Minibinder mutations against a fungal SCF ubiquitin ligase subunit

The target is a subunit of a fungal SCF E3 ubiquitin ligase complex.

Target sequence: MSSVHLLSSDNETFTVEKDVAERSVLIKNMLEDVGESDAPIPLPNVTAKILRKVIEWCEQHKNDPVVQDEQERRNTDIDEWDQKYMEVDQETLFDIILAANYLDIKPLLDVGCKTVANMIKGKSAEEIRRTFNITNDFTPEEEAQIKKENEWAEDR

Starting binder sequence: RRRRRRDDDDDDDDDRFFAVLKVFVSAAAEELRAMKRRRAAGGGEEDDEEDRRIAREELLIARIARRYVSDEDRDAFDELIAELREYLR

Predicted structure:
Amino acid sequence: MSSVHLLSSDNETFTVEKDVAERSVLIKNMLEDVGESDAPIPLPNVTAKILRKVIEWCEQHKNDPVVQDEQERRNTDIDEWDQKYMEVDQETLFDIILAANYLDIKPLLDVGCKTVANMIKGKSAEEIRRTFNITNDFTPEEEAQIKKENEWAEDR
Amino acid sequence: RRRRRRDDDDDDDDDRFFAVLKVFVSAAAEELRAMKRRRAAGGGEEDDEEDRRIAREELLIARIARRYVSDEDRDAFDELIAELREYLR
């Protein structure tokens, strides 16, 4: 059993099992290029806080069946463990999504994007602004259009 | 020309939100390609109905998100929106 050392953007080192680390396609490709080395793999776009969350997800899901193709993927169904995992503050949620994209961990990225989609679905422009703490730049016409589009989606 | 004005509070949160929306567009485009392949392969009616439901949700989110992104990123959202509408036709 081999281990991989990962170095966060804020200089914290993590030691993980190789099969856990290689759930990241980025890390897998780097390991194939470099060969076996004790030197940590630098991850300049991922802080230690977020890397800890990503590793937690990868360890929990290391024995899951591999999502093989698009026919088995379910974009709106998040299992109970993943729902609890995503019960984090918004900043952490977004950073997990960005880290999953950077590390190329497709199943984690899917869960994160589904979480954001569920937070948007069925909400008014005011509720979306409040949920994501963003500045409201919508004109009255744009707000009406968003409301109409939300009602259209809810009709399913 | 559109003038850009810098907000004094929360700019980092807006940038992070916009980055997540761009990731969403890329993921949705990939999912749409998969939906098209499933349809072309003669998938069952239940799979097609689920894919249509997902595509409708992605279309809604893409239309909303389009308003938050910069002019430079808007083309990707417009392309996705057009393709989702065609798929749902």

All structures and binding outcomes here come from computation, not experiment.

Trial 1. R37S+E57Q+L60F underperforms the starting binder in silico. It removes a charge from each of the binder's two helices and adds an aromatic ring to the second. Neither sequence docks reliably, so no contacts explain the difference, and the start remains the baseline.

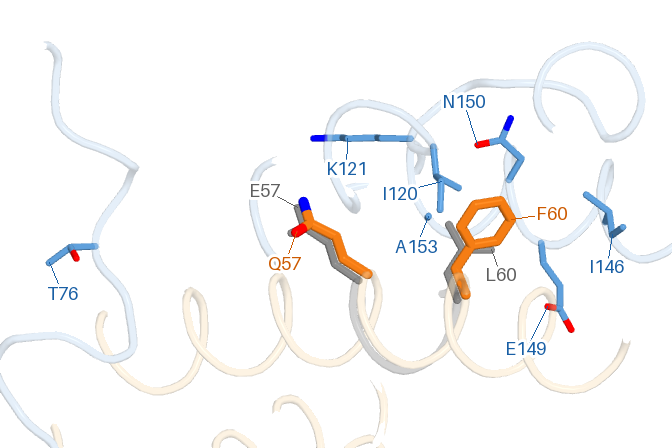
Binder mutations L60F and E57Q with target I120, K121 and E149, showing old side chains in gray, new ones in orange and target residues in blue. Throughout, dashed lines are the polar contacts of just the one model drawn; a bond that most other predictions lack is treated as absent in the text.

Trial 2. E31Y+E58K+Y68F is a poorer predicted binder than the baseline. Each helix loses an acid, and position 68 loses its hydroxyl while keeping the ring. Placement on the target stays uncertain, leaving the cause unknown.

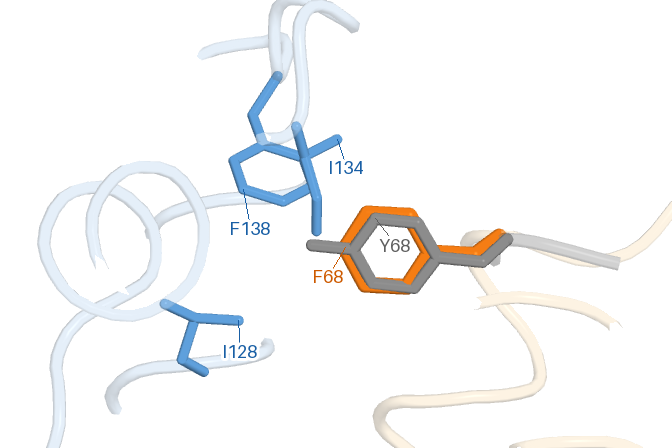
Y68F with target I128, I134 and F138.

Trial 3. V20A is computed to be unfavorable. Alanine offers less hydrophobic surface than valine on the first helix, but no trustworthy complex shows whether this costs any packing.

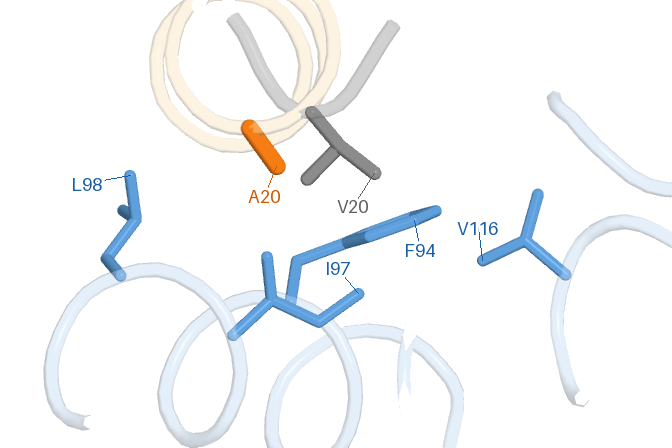
V20A with target F94, I97, L98 and V116.

Trial 4. A19W+R37K+I64F underperforms the baseline in silico. Each helix gains a bulky aromatic residue, while position 37 stays positive. The binding mode is still unresolved, and the three effects cannot be separated.

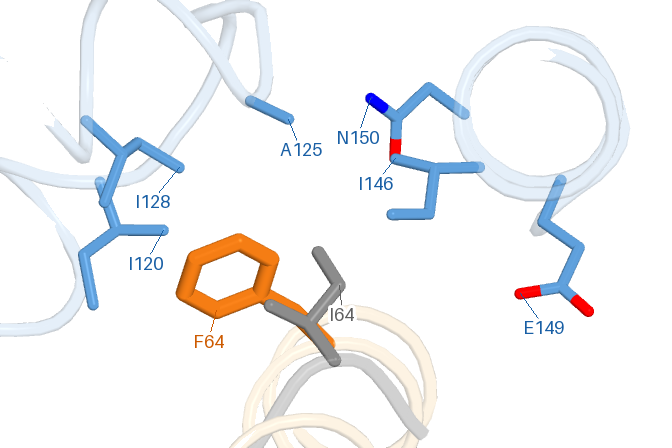
I64F with target I120, A125 and I128.

Trial 5. F17Q+I54K+Y68L gives a poorer predicted binder. Two hydrophobic side chains become polar or charged, and an aliphatic group replaces the ring at 68. No dependable contacts are available to account for the result.

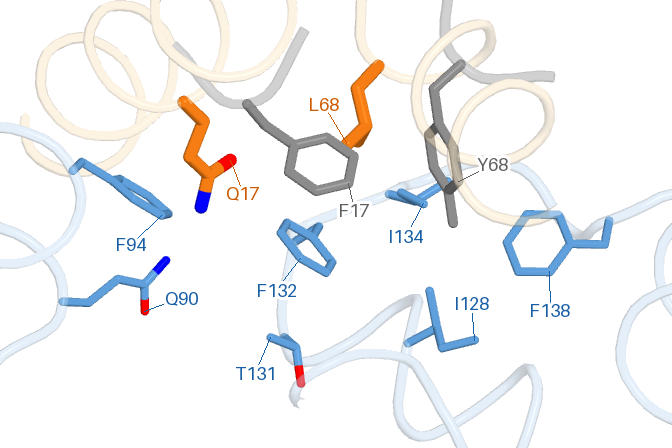
F17Q and Y68L with target F94, I128, F132 and I134.

Trial 6. E57V is computed to be unfavorable. It trades an acid on the second helix for a branched hydrophobic residue, which generally favors a helix less. Whether that matters here is unclear, since neither binder is placed with confidence.

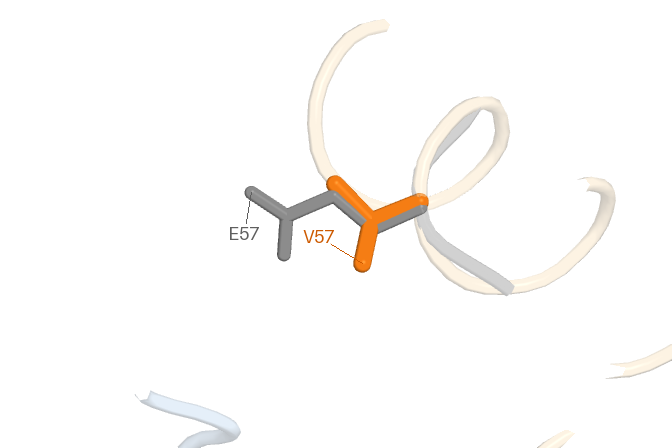
E57V, with the earlier binder overlaid on the variant's pose and no target residue near enough to draw.

Trial 7. V23K underperforms in silico. A long, charged side chain replaces a compact hydrophobic one on the first helix, and the model again finds no convincing arrangement on the target.

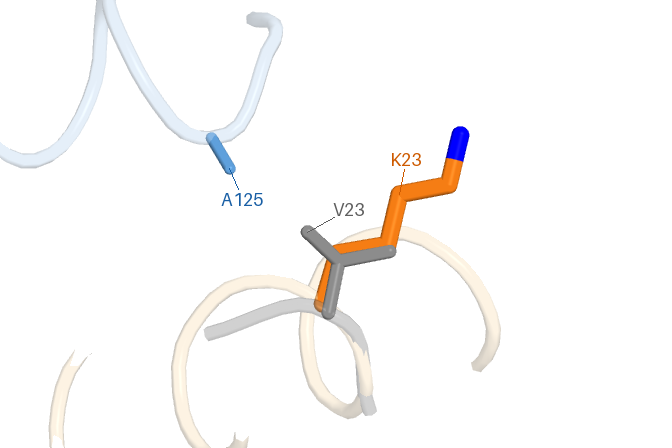
V23K with target A125, the earlier binder overlaid on the variant's pose.

Trial 8. E31K+E50W+R67Y is a poorer predicted binder. A charge is reversed on the first helix, and two charged residues on the second become aromatic. The docking is too uncertain to interpret, and the baseline is still the starting sequence.

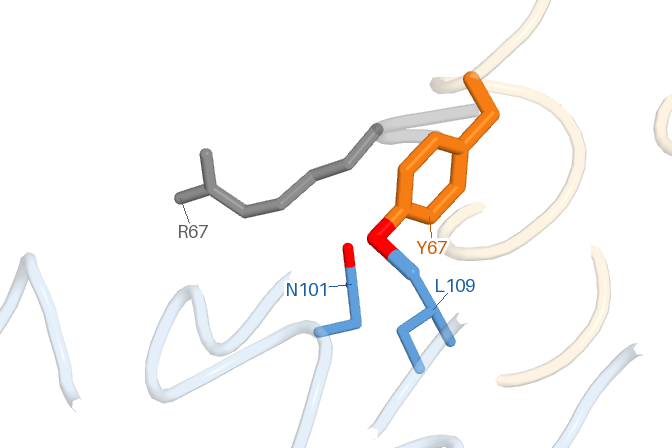
R67Y with target N101 and L109, the earlier binder overlaid on the variant's pose.

Trial 9. R16K+R63E+Y68V outperforms the baseline in silico. A well-defined complex now appears. Binder K16 forms salt bridges with target E91 and D95 and lies against F94 and L98, a helical surface suited to a residue with a charged tip and a nonpolar stem. Binder V68 rests on target A125 and I128, while E63 has no consistent partner. The small valine may fit where tyrosine did not, but no mutation is tested alone. All three enter the baseline.

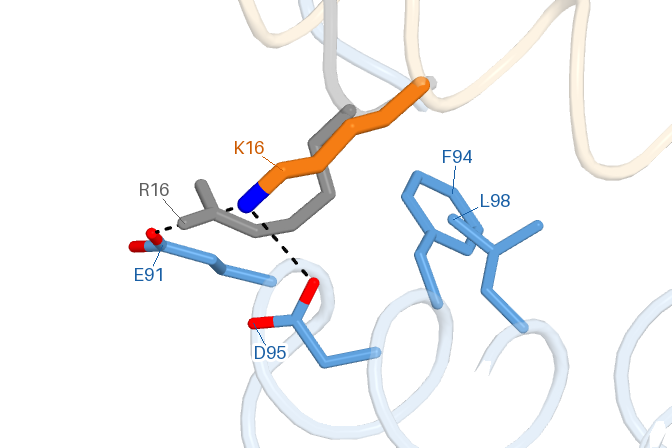
R16K with target E91, F94, D95 and L98.

Trial 10. L60F is computed to be strongly unfavorable. In the baseline, L60 on the second helix only grazes target K121, yet with phenylalanine the complex is no longer reliably predicted. The ring may be hard to accommodate, although so slight a contact does not explain the size of the effect.

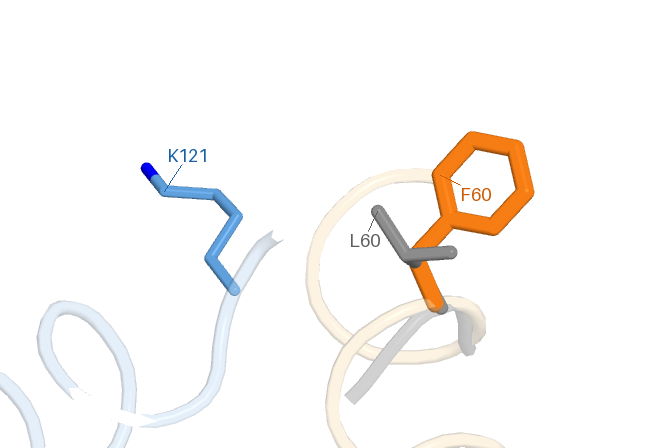
L60F with target K121, the variant overlaid on the baseline's pose.

Trial 11. V20L is a much poorer predicted binder. V20 nestles among target F94, I97, L98 and V116, and with leucine the defined binding mode disappears. Both residues are hydrophobic, so shape is the likelier cause. Together with V20A in trial 3, which is weaker evidence, this suggests a site that suits the size of valine.

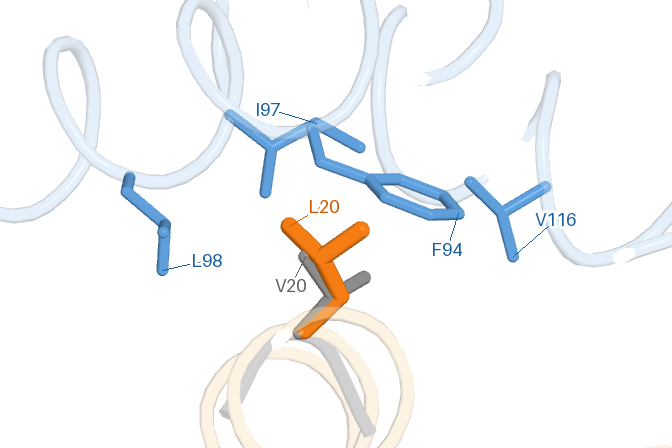
V20L with target F94, I97, L98 and V116, the variant overlaid on the baseline's pose.

Trial 12. D47S outperforms the baseline by a wide margin in silico. On the second helix, D47 meets target loop residue R74 through packing, a salt bridge and a backbone hydrogen bond. S47 instead hydrogen-bonds to target R73, including through the backbone. Elsewhere, binder F18 reaches target I134, and binder E30 leaves the like-charged target E70. Binder V20 and I64 lose their contacts with target V116 and I128, respectively. A better fit to the loop and less repulsion may contribute, but these mixed changes do not fully explain the gain. S47 is carried forward.

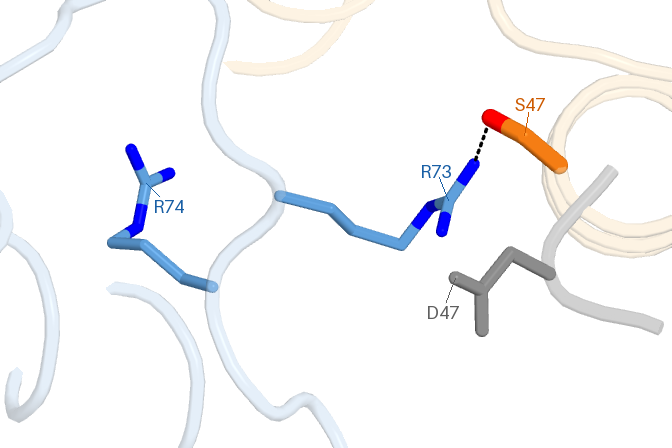
D47S with target R73 and R74.

Trial 13. A19I+I61Q+R67S is computed to be highly unfavorable. I19 contacts target L98 just as alanine does. I61 lies across target A117 and K121, whereas Q61 keeps only A117. R67 brushes several target residues, including A125, R129 and N150, while S67 makes a backbone hydrogen bond to R129. The binder shifts, separating its F18 from target I134 and its E57 from target K121. Lost hydrophobic packing at 61 is a plausible cause, but the other mutations may share responsibility.

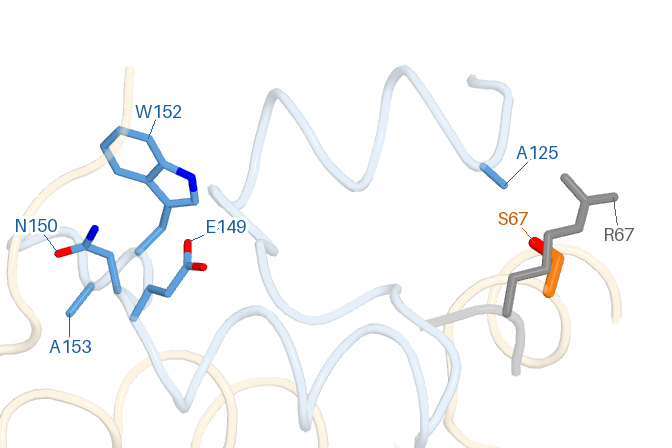
R67S with target A125, E149 and N150.

Trial 14. L60D+I64R+R67L is a much better predicted binder. Neither leucine nor aspartate at 60 holds a lasting target contact. R64 keeps isoleucine's packing on target I120, extends to G122 and hydrogen-bonds to the K123 backbone, so its stem covers nonpolar surface while its tip engages a loop. L67 replaces arginine's glancing contacts with packing on target A125 and N150. The binder shifts, losing the contact of its F18 with target I134 and both the packing and salt bridge of its E57 with target K121. Positions 64 and 67 plausibly drive the gain, though neither is isolated. All three mutations join the baseline.

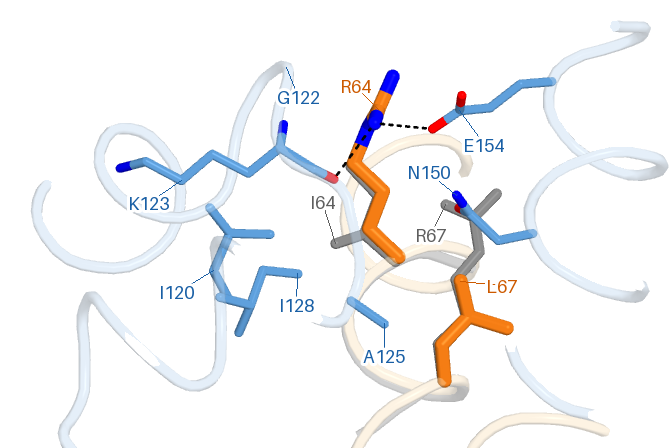
I64R and R67L with target I120, G122, K123, A125 and N150.

Trial 15. D13L+S26R+E50A performs about as well as the baseline in silico. On the first helix, two positions without regular partners gain them: L13 rests on target E91 and F94, and R26 hydrogen-bonds to target N101. A50 retains glutamate's packing on target R73. Binder K16, F18 and R38 also gain contacts, with target L98, I134 and the E70 backbone, respectively, but binder E30 loses its salt bridge to target K106. Gains and losses may cancel, and the baseline stands.

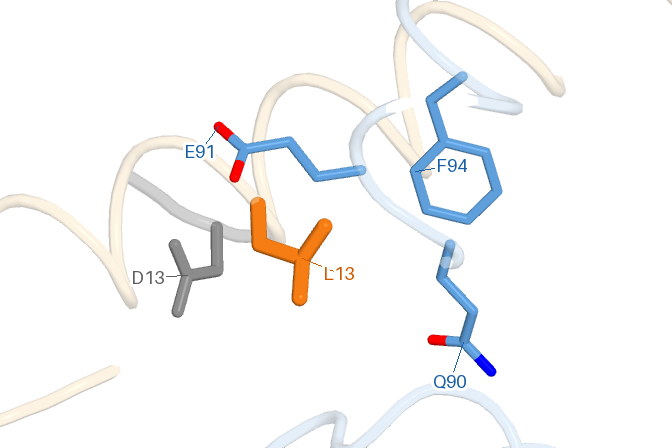
D13L with target Q90, E91 and F94.

Trial 16. K16R+V23I+S47E is computed to be roughly neutral. R16 keeps the salt bridge to target D95 and touches L98, but loses the bridge to E91. I23 adds target I97 and L98 to valine's contacts with N101 and L109. E47 preserves the backbone hydrogen bond to target R73 and replaces serine's other hydrogen bond with a salt bridge. In this combination, therefore, arginine at 16 and an acid at 47 are tolerated, which cautions against attributing earlier gains simply to their removal. None is retained.

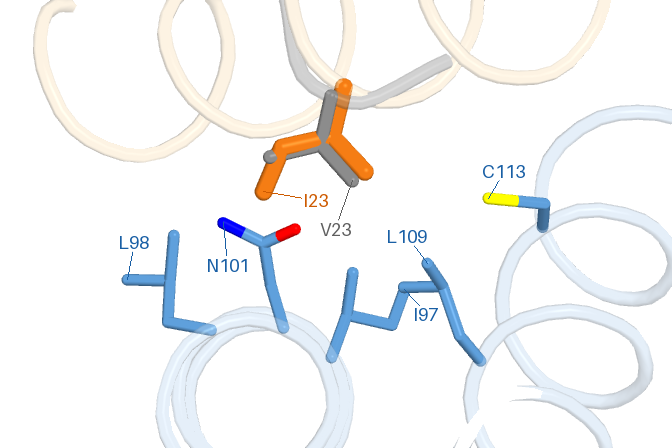
V23I with target I97, L98, N101 and L109.

Trial 17. R4D+R5S+L21V leaves predicted binding essentially unchanged. In the binder's N-terminal loop, R4 lies against target F138 and pairs with E142, and R5 skims N136 and F138. On the first helix, L21 just reaches target I120. None of the replacements holds a target contact, and binder R38 loses its hydrogen bond to the target Q71 backbone. These interactions appear to contribute little, and the baseline is kept.

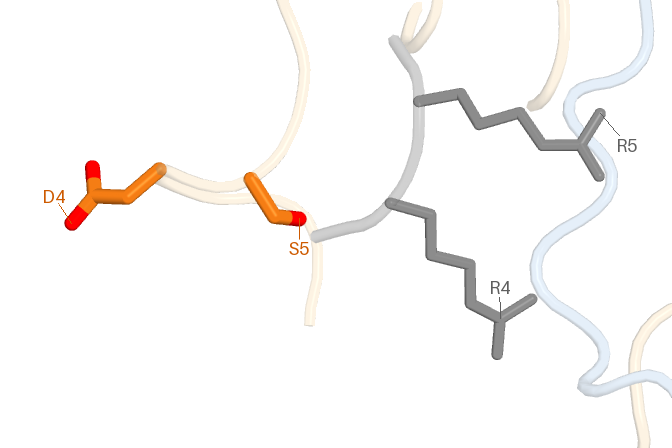
R4D and R5S, with the earlier binder overlaid on the variant's pose and no target residue near enough to draw.

Trial 18. R4Y+D10S+D14L is a comparable predicted binder to the baseline. Y4 gives up arginine's contacts and only brushes target D137, while S10 loses a faint contact with target T135. L14 still packs against target I134 but lacks aspartate's hydrogen bond to the T135 backbone. Binder D13 approaches the like-charged target E91, and binder L67 leaves target N150. The contacts do not explain why these changes cost so little. The mutations are not adopted.

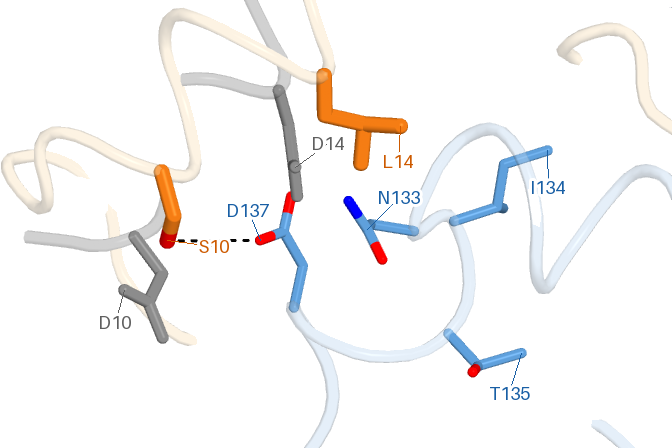
D14L and D10S with target I134, T135 and D137.

The best design is that of trial 14, carrying R16K+D47S+L60D+R63E+I64R+R67L+Y68V. It is a far better predicted binder than the start, with a confidently modelled interface.

Final binder sequence: RRRRRRDDDDDDDDDKFFAVLKVFVSAAAEELRAMKRRRAAGGGEESDEEDRRIAREELDIAERARLVVSDEDRDAFDELIAELREYLR

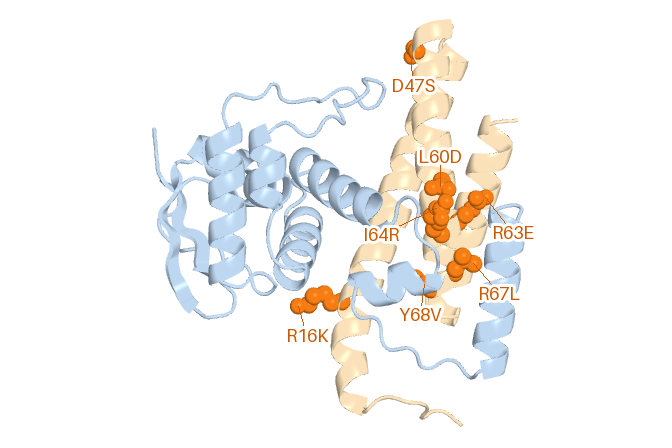
The final complex, with the target in pale blue, the binder in pale orange and side chains that differ from the start as orange spheres.

The predictions favor a hydrophobic face on the binder's first helix, with F17 against target F94, F132 and I134, and A19, V20 and V23 along the patch formed by target F94, I97, L98 and L109. Valine is preferred at 20, while isoleucine appears acceptable at 23. Complementary charges flank this face: a basic residue at 16 meets target E91 or D95, and binder E30 meets target K106.

On the second helix, they favor a hydrogen-bonding residue at 47 beside target R73, with serine the best supported. Binder D51 and E57 pair with target R73 and K114, and binder R66 with target E149. Further along, the model favors aliphatic residues at 61, 67 and 68 over the target surface from A117 to R129, with arginine at 64 reaching the K123 backbone. Support for these four comes from contacts and combined mutations only.

The clearest substitutions to avoid are leucine at 20 and phenylalanine at 60, followed by the A19I+I61Q+R67S combination. Contacts from the binder's N-terminal arginines appear dispensable, and adding contacts at the edge of the interface does not necessarily improve predicted binding.